Designing a minibinder against a pentapeptide repeat protein

The target is a pentapeptide repeat-containing protein from Bacteroidota, or possibly one domain of it: MMYFSDKDFRKEDFITSVLDTGEYENCHFYHCDFSNQSFSDCKFIDCVFSNCNLSLVNFTNTALQNVQFIDSKLSGIQFDTCNPFALSVSFKKCIIQHATFFQSKLSKTLFEQSDLTGTDFTAADLTAANFDQCNLAQVIFERTILDQANLTTAYHFLIDPVANSLKKTRFSIDGLPGLLSQYNIVIE

The starting design is a minibinder of 67 residues: MKLNFKIEDRKLTKEDIKELREELRIDKKEYNKLSTSEKRQYHKYVRILIKAQKENGEDPYYPPPEQ

Predicted starting complex, target first:
């Protein structure tokens, strides 16, 4: 097991090698292509991934504790396989298409300016999460706790109010039709 | 949405990818009629498609949304 602290990693560090299995604390990854690689059993603490391709990365039993993803691609990731202990992530300007956060504990999680098309939040805890300027087309919300979540700037969501918990959830007026899709009605 | 695809434990051929892509081509109205279970299965197959495309050296491609 490797241990790295306070290091910056760039594309040039991985041209001929993959990420070493290990613990990374206060490490920053810039412009790395990790797509379809395995981060299984890694631990990331206080890390930032910026301008990285992480699509299809295997996060099995990966610890993500205070990890920021910025300007990165995270499509197809099965985050539900992560180590759930102290899971803490944030996403800014990310493409997170067709991922899954099934049963994930994501309270107070910030998603900013991100495309979450087709992502599955079934049975997730998104209490007080914020979907600031996020594309939520085809996002699955079922048995999802969205209490106190901020959806006022999110768009294209369809959320069945009977199938989800929406206590004090914040919506814009423009977003309210997204709560009515199950009622065969016409909105003009 | 019901796929006749057996994709476990084998690498998908280019023909398999083409077939899977065609099976996943549905419009917004058709998608919205799917049950939650069917929607989850749809996106599972999308993940399988983009992984297979990556493994064959292709750019991953998400089926375009119908208007």
């Amino acid at each position: 097991m490797m241990y790295f602290s306070d290091k910056d990693f760039r594309k040039e560090d991985f041209i001929t090698s993959v990420l070493d299995t290990g613990e990374y604390e206060n490490c920053h990854f810039y412009h790395c292509d990790f797509s379809n690689q395995s981060f299984s059993d890694c631990k990331f603490i206080d890390c930032v991934f910026s301008n990285c391709n992480l699509s299809l990365v295997n996060f099995t039993n990966t610890a993500l504790q205070n990890v920021q993803f910025i300007d990165s691609k995270l499509s197809g990731i099965q985050f539900d396989t992560c180590n759930p202990f102290a899971l803490s992530v944030s996403f800014k300007k990310c493409i997170i298409q067709h991922a899954t956060f099934f049963q994930s504990k994501l309270s107070k999680t910030l998603f900013e300016q991100s495309d979450l098309t087709g992502t599955d939040f079934t049975a997730a805890d998104l209490t007080a999460a914020n979907f600031d300027q996020c594309n939520l087309a085809q996002v699955i919300f079922e048995r999802t706790i969205l209490d106190q979540a901020n959806l006022t700037t999110a768009y294209h969501f369809l959320i069945d109010p009977v199938a989800n918990s929406l206590k004090k959830t914040r919506f814009s007026i423009d977003g309210l039709p997204g709560l009515l899709s199950q009622y065969n009605i016409v909105i003009e | 949405m019901k796929l006749n695809f057996k994709i476990e434990d084998r690498k998908l051929t280019k023909e398999d990818i083409k077939e899977l892509r065609e099976e996943l081509r549905i419009d917004k109205k058709e998608y919205n009629k799917l049950s939650t279970s069917e929607k989850r299965q749809y996106h599972k197959y999308v993940r399988i498609l983009i992984k297979a495309q990556k493994e064959n050296g292709e750019d991953p491609y998400y089926p375009p949304p119908e208007q």

The site lies across the target's loops, running from Ser35, Asn36 and Leu56 through His98, Phe102 and Asp120 to Gln138, Ile140 and Glu142. The binder covers it mainly with its third helix, assisted by its second helix and a trailing loop. All structures and outcomes here are a model's predictions, and none has been verified by measurement. Each step mutates the incumbent, the best design up to that point, and is judged against it.

What does I50L do in the binder's third helix? It brings a predicted gain and is carried forward. Leucine rests against the target's Leu56, as isoleucine did. Elsewhere, binder Asn32 and Lys54 gain packing with target Leu158 and Ser35, and binder Asp59 forms a salt bridge with target Lys73, while binder Tyr62 leaves target His98. Leucine's different branching may let the helix settle more comfortably.

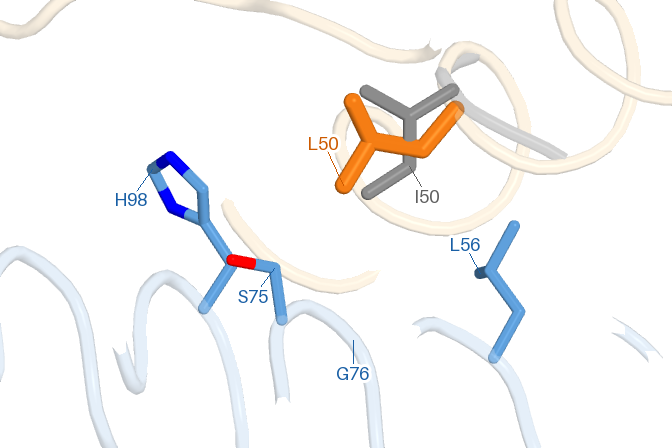
I50L, with the old side chain in gray, the new in orange, and target Leu56, Ser75, Gly76 and His98 in blue. Each close-up shows one of several predicted models, with close polar atoms joined by dashes; the text counts only contacts that most of the models share.

How do H43Q, in the third helix, and P65L, in the trailing loop, fare together? The pair is predicted to improve binding, and both join the incumbent. Gln43 keeps histidine's hydrogen bond to target His98 and its contact with Gly118, but no longer lies against target Gln138. Leu65 touches that Gln138, as proline did. Binder Arg40, Arg47 and Leu50 add contacts with target Thr122, Thr100 and His98, respectively. Neither mutation can be credited alone.

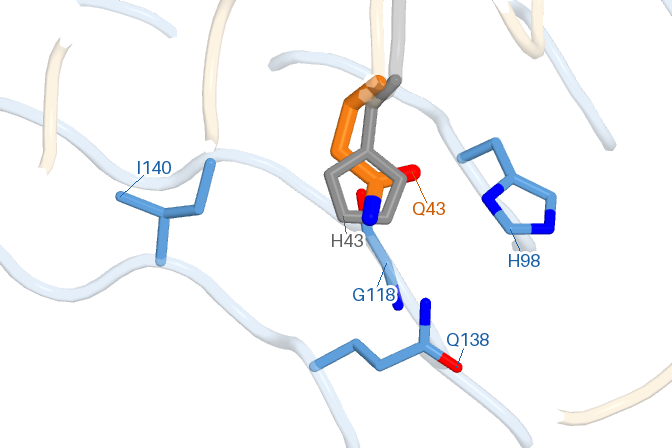
H43Q beside target His98, Gly118, Gln138 and Ile140.

What follows from Y31Q in the second helix? The result is a large predicted loss, so tyrosine stays. Tyr31 lies against the target's Gln138 and hydrogen-bonds to its backbone. With glutamine, the binder cannot be placed reliably on the target, which suggests that the ring helps anchor this end of the interface.

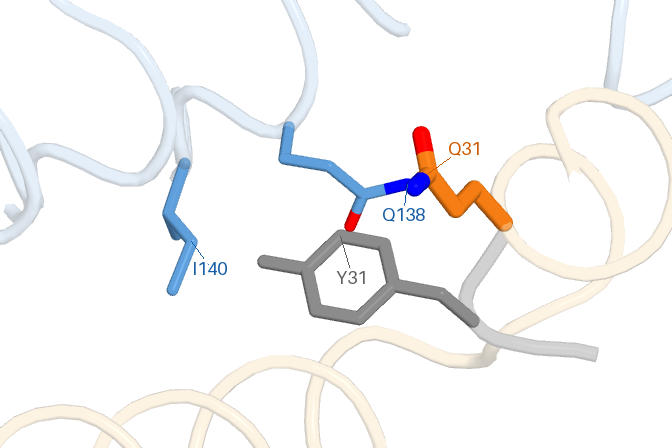
Y31Q near target Gln138 and Ile140.

Does K51Q, in the third helix, make a difference? It is predicted to be harmless, but is not adopted. Lys51 hydrogen-bonds to target Asn36 and leans on Leu56, whereas glutamine only grazes that leucine. Binder Lys54 shifts its hydrogen bond to the backbone of target Ser35 and loses contact with Asn36. This polar edge appears to tolerate some rearrangement.

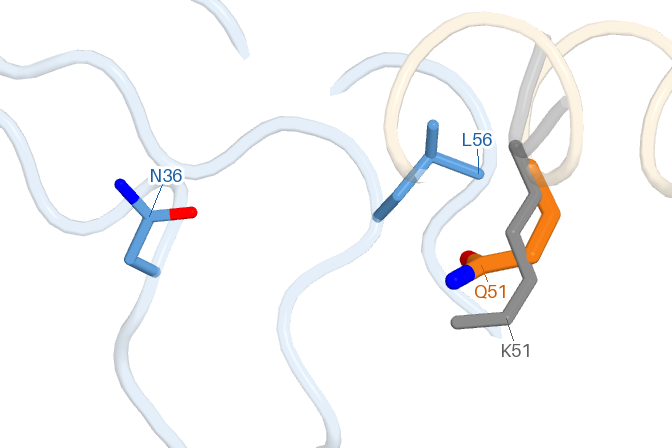
K51Q alongside target Asn36 and Leu56.

What if Q43N shortens the binder's amide side chain? The predicted effect is strongly negative, and Gln43 remains. Asparagine preserves the contacts with target His98 and Gly118, even adding a hydrogen bond to the latter's backbone, and further hydrogen bonds appear in the binder's loop. However, binder Arg40, Arg47 and Leu50 lose the packing they gained in the second step. The shorter side chain may satisfy its partners at the expense of the whole helix's fit.

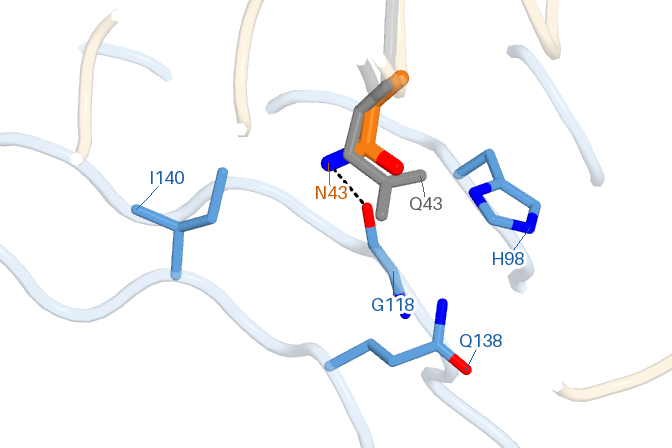
Q43N among target His98, Gly118, Gln138 and Ile140.

How does the trailing loop take Y62P? The step is neutral in silico, and the incumbent stands. Proline touches the target's His98, as tyrosine does in the incumbent, so an aromatic ring seems optional here. Binder Gln43 gains a hydrogen bond to target Gln138, perhaps offsetting the lost links from binder Asp59 and Pro60 to target Lys73.

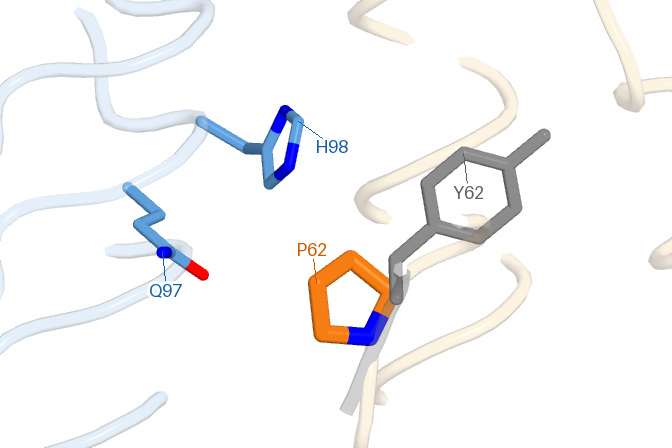
Y62P next to target Gln97 and His98.

What comes of D59E in the same loop? This mutation is predicted to be helpful and enters the incumbent. Aspartate already makes a salt bridge with the target's Lys73. Glutamate retains it and adds a hydrogen bond to target Asn53. Its extra methylene group probably gives the carboxylate enough reach to serve both partners.

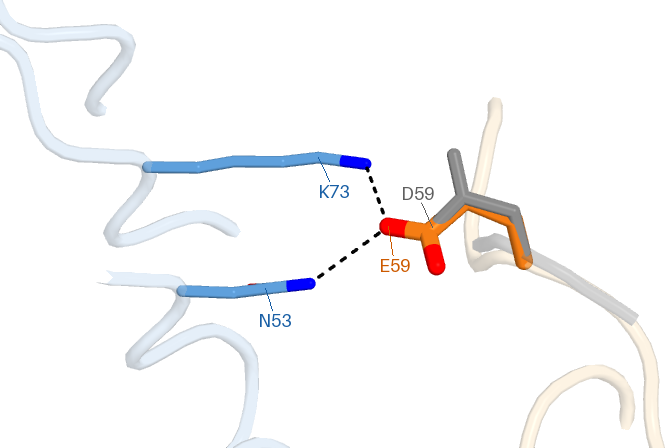
D59E with target Asn53 and Lys73.

What happens when T36V removes a hydroxyl from the third helix? Predicted binding is essentially unchanged, and threonine is kept. Thr36 both touches and hydrogen-bonds to the target's Glu142. Valine, similar in shape, maintains only the packing. The hydrogen bond may be worth little, as is common where water can replace it.

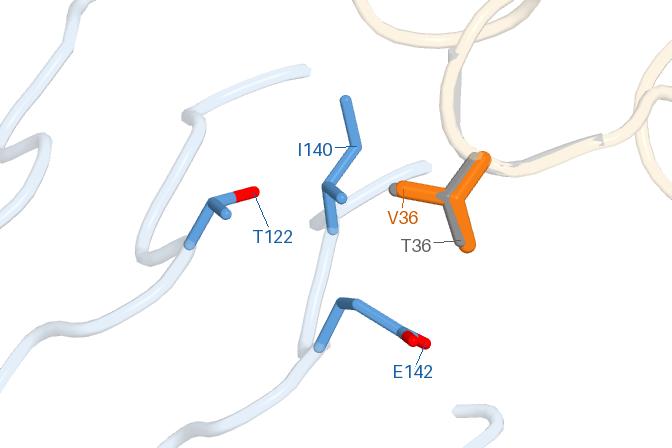
T36V near target Thr122, Ile140 and Glu142.

Where does P60V, in the trailing loop, leave the design? It underperforms in silico and is dropped. Pro60 sits against target Leu56 while its backbone hydrogen-bonds to target Lys73, but valine finds no lasting partner. Binder Tyr62 picks up target Ser75, yet binder Leu50, Lys54 and Glu59 lose interactions with target His98, Ser35 and Asn53. Proline's rigid ring plausibly holds the loop in a shape that suits this surface.

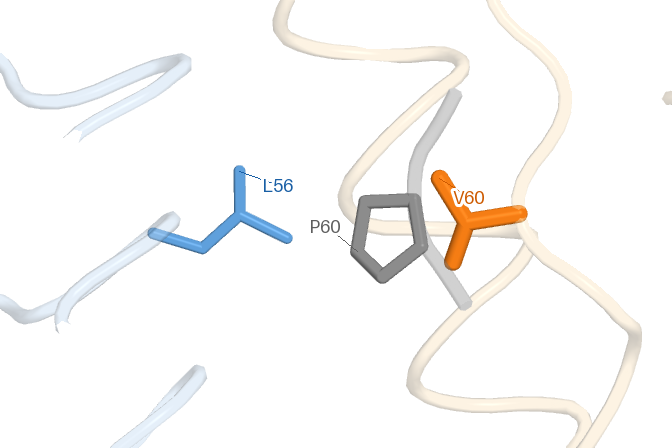
P60V beside target Leu56.

What is the combined effect of T36K in the third helix and E59T in the loop? They are predicted to impair binding severely, and neither is retained. Lys36 still touches target Glu142, but trades the hydrogen bond for a salt bridge with target Asp160. Thr59 lets go of target Asn53 and Lys73. Binder Arg40 loses its packing against target Phe102 and its salt bridge with Asp120, pairing instead with target Glu142, close to the like charge of Arg143. Either the released loop or the rearranged arginine could be responsible, and the mutations' shares cannot be separated.

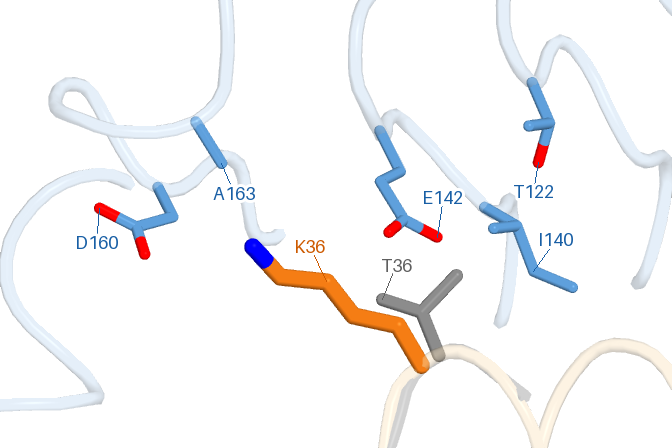
T36K with target Thr122, Ile140, Glu142, Asp160 and Ala163.

Does R21K, in the first helix, change anything? There is neither a predicted gain nor a loss, so the incumbent holds. Neither side chain engages the target consistently, and the positive charge is conserved. Binder Tyr62 slips off target His98 at no apparent cost.

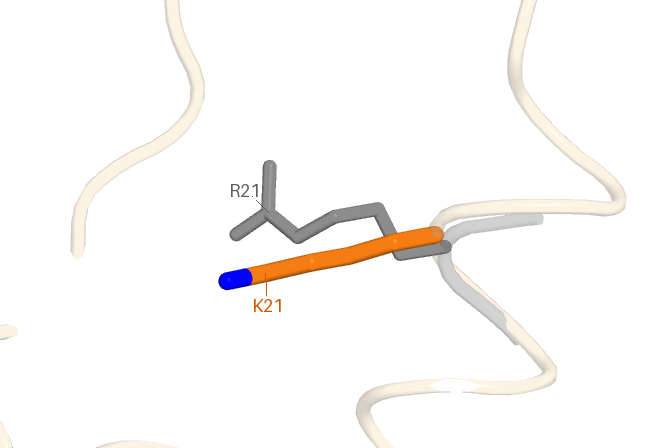
R21K, with no target residue close enough to draw.

What about M1V at the binder's amino terminus? The predicted effect is negligible, and methionine stays. Old and new residues alike lack any persistent contact with the target, which probably explains the indifference.

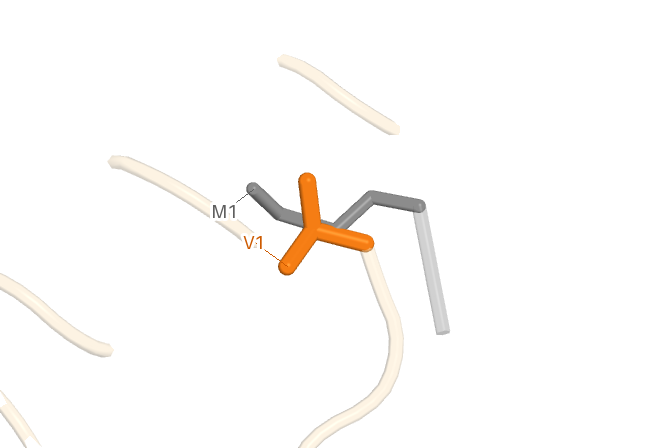
M1V, with no target residue within drawing range.

How does the second helix respond to Y31R? The mutation is predicted to be very harmful and is discarded. Arginine reproduces tyrosine's hydrogen bond to the backbone of target Gln138, but not its packing. Binder Asn32, Arg40 and Glu59 also lose their respective contacts with target Leu158, Ile140 and Asn53. Taken with Y31Q, this suggests that a flexible hydrogen-bond donor cannot replace the flat aromatic ring.

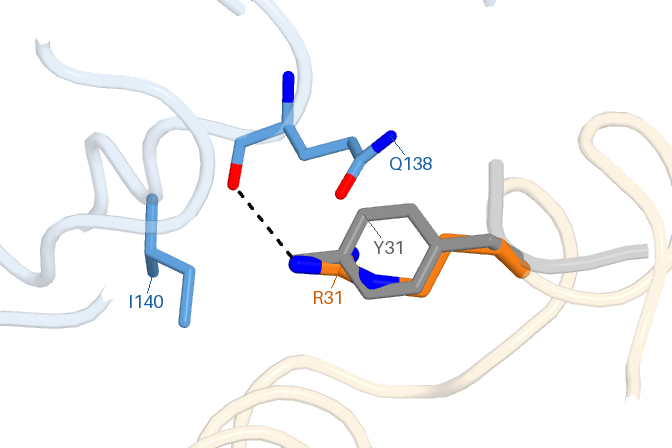
Y31R alongside target Gln138 and Ile140.

What does K39L bring to the third helix? It produces a large predicted loss, leaving lysine in place. Both side chains lie against the target's Ile140, and no other contact changes. Leucine might seem a natural partner for isoleucine, and the contacts do not explain the result.

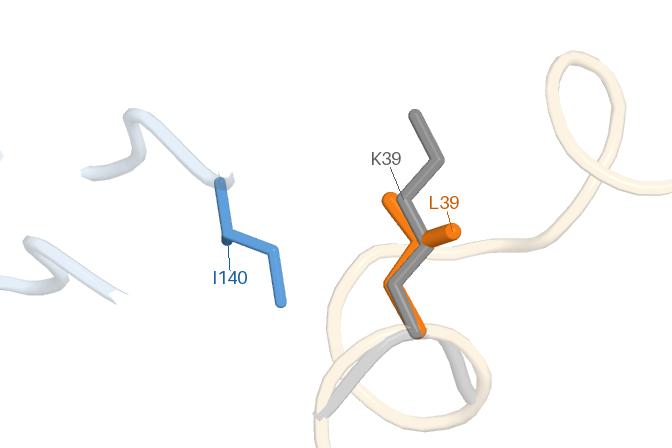
K39L next to target Ile140.

How does Q43L, a nonpolar replacement in the third helix, perform? Its predicted effect is negative, and the incumbent keeps glutamine. Leucine touches target His98 but cannot hydrogen-bond to it, and the contact with target Gly118 disappears. Binder Arg40 parts from target Ile140, and binder Arg47 loses target Thr100 and its bond to the His98 backbone, although binder Leu65 gains a backbone hydrogen bond to target Gln138. Together with Q43N, this implies that both length and polarity matter here.

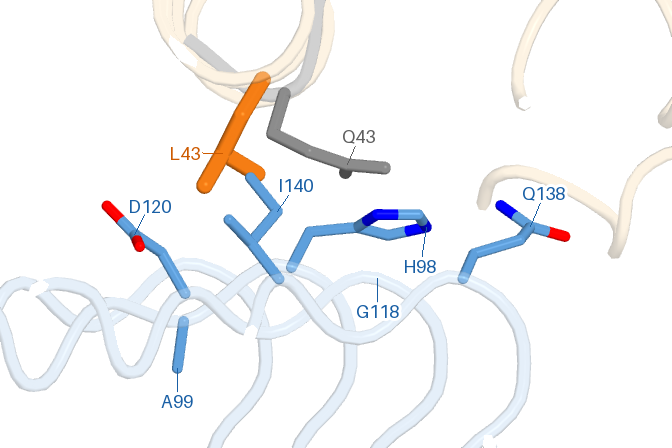
Q43L among target His98, Ala99, Gly118, Asp120, Gln138 and Ile140.

The best design overall carries H43Q, I50L, D59E and P65L. It far outperforms the starting design in silico, and its interface is predicted with confidence. Its sequence is: MKLNFKIEDRKLTKEDIKELREELRIDKKEYNKLSTSEKRQYQKYVRILLKAQKENGEEPYYPPLEQ

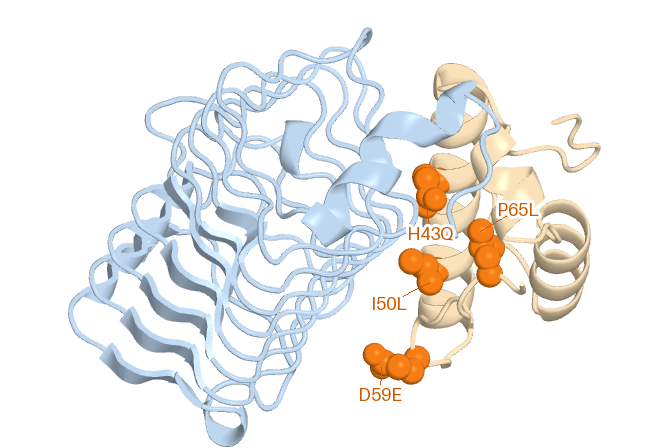
The whole final complex, with the target in pale blue, the binder in pale orange and the side chains that differ from the start as orange spheres.

What, then, does this target want from a binder? The predictions favor a helix laid across the target's His98, surrounding it with binder Gln43, Val46, Arg47 and Leu50. Position 43 does better with a long amide than with a short one or a leucine, and position 50, over target Leu56, prefers leucine to isoleucine. Binder Arg40 pairs with target Asp120 and lies over Phe102. Both arginines look central, though neither is mutated in these steps.

At one end, the predictions favor an aromatic hydrogen-bond donor at binder position 31, against target Gln138, and lysine over leucine at binder position 39. At the other, they favor a long acidic side chain at binder position 59, reaching target Asn53 and Lys73, followed by proline. Binder positions 1, 21, 36, 51 and 62 tolerate the single mutations tried. The changes to avoid, on this computed evidence, are trading the ring at 31 for a flexible polar chain, shortening the amide at 43, placing leucine at 39 or 43, and replacing the loop's Pro60 with valine.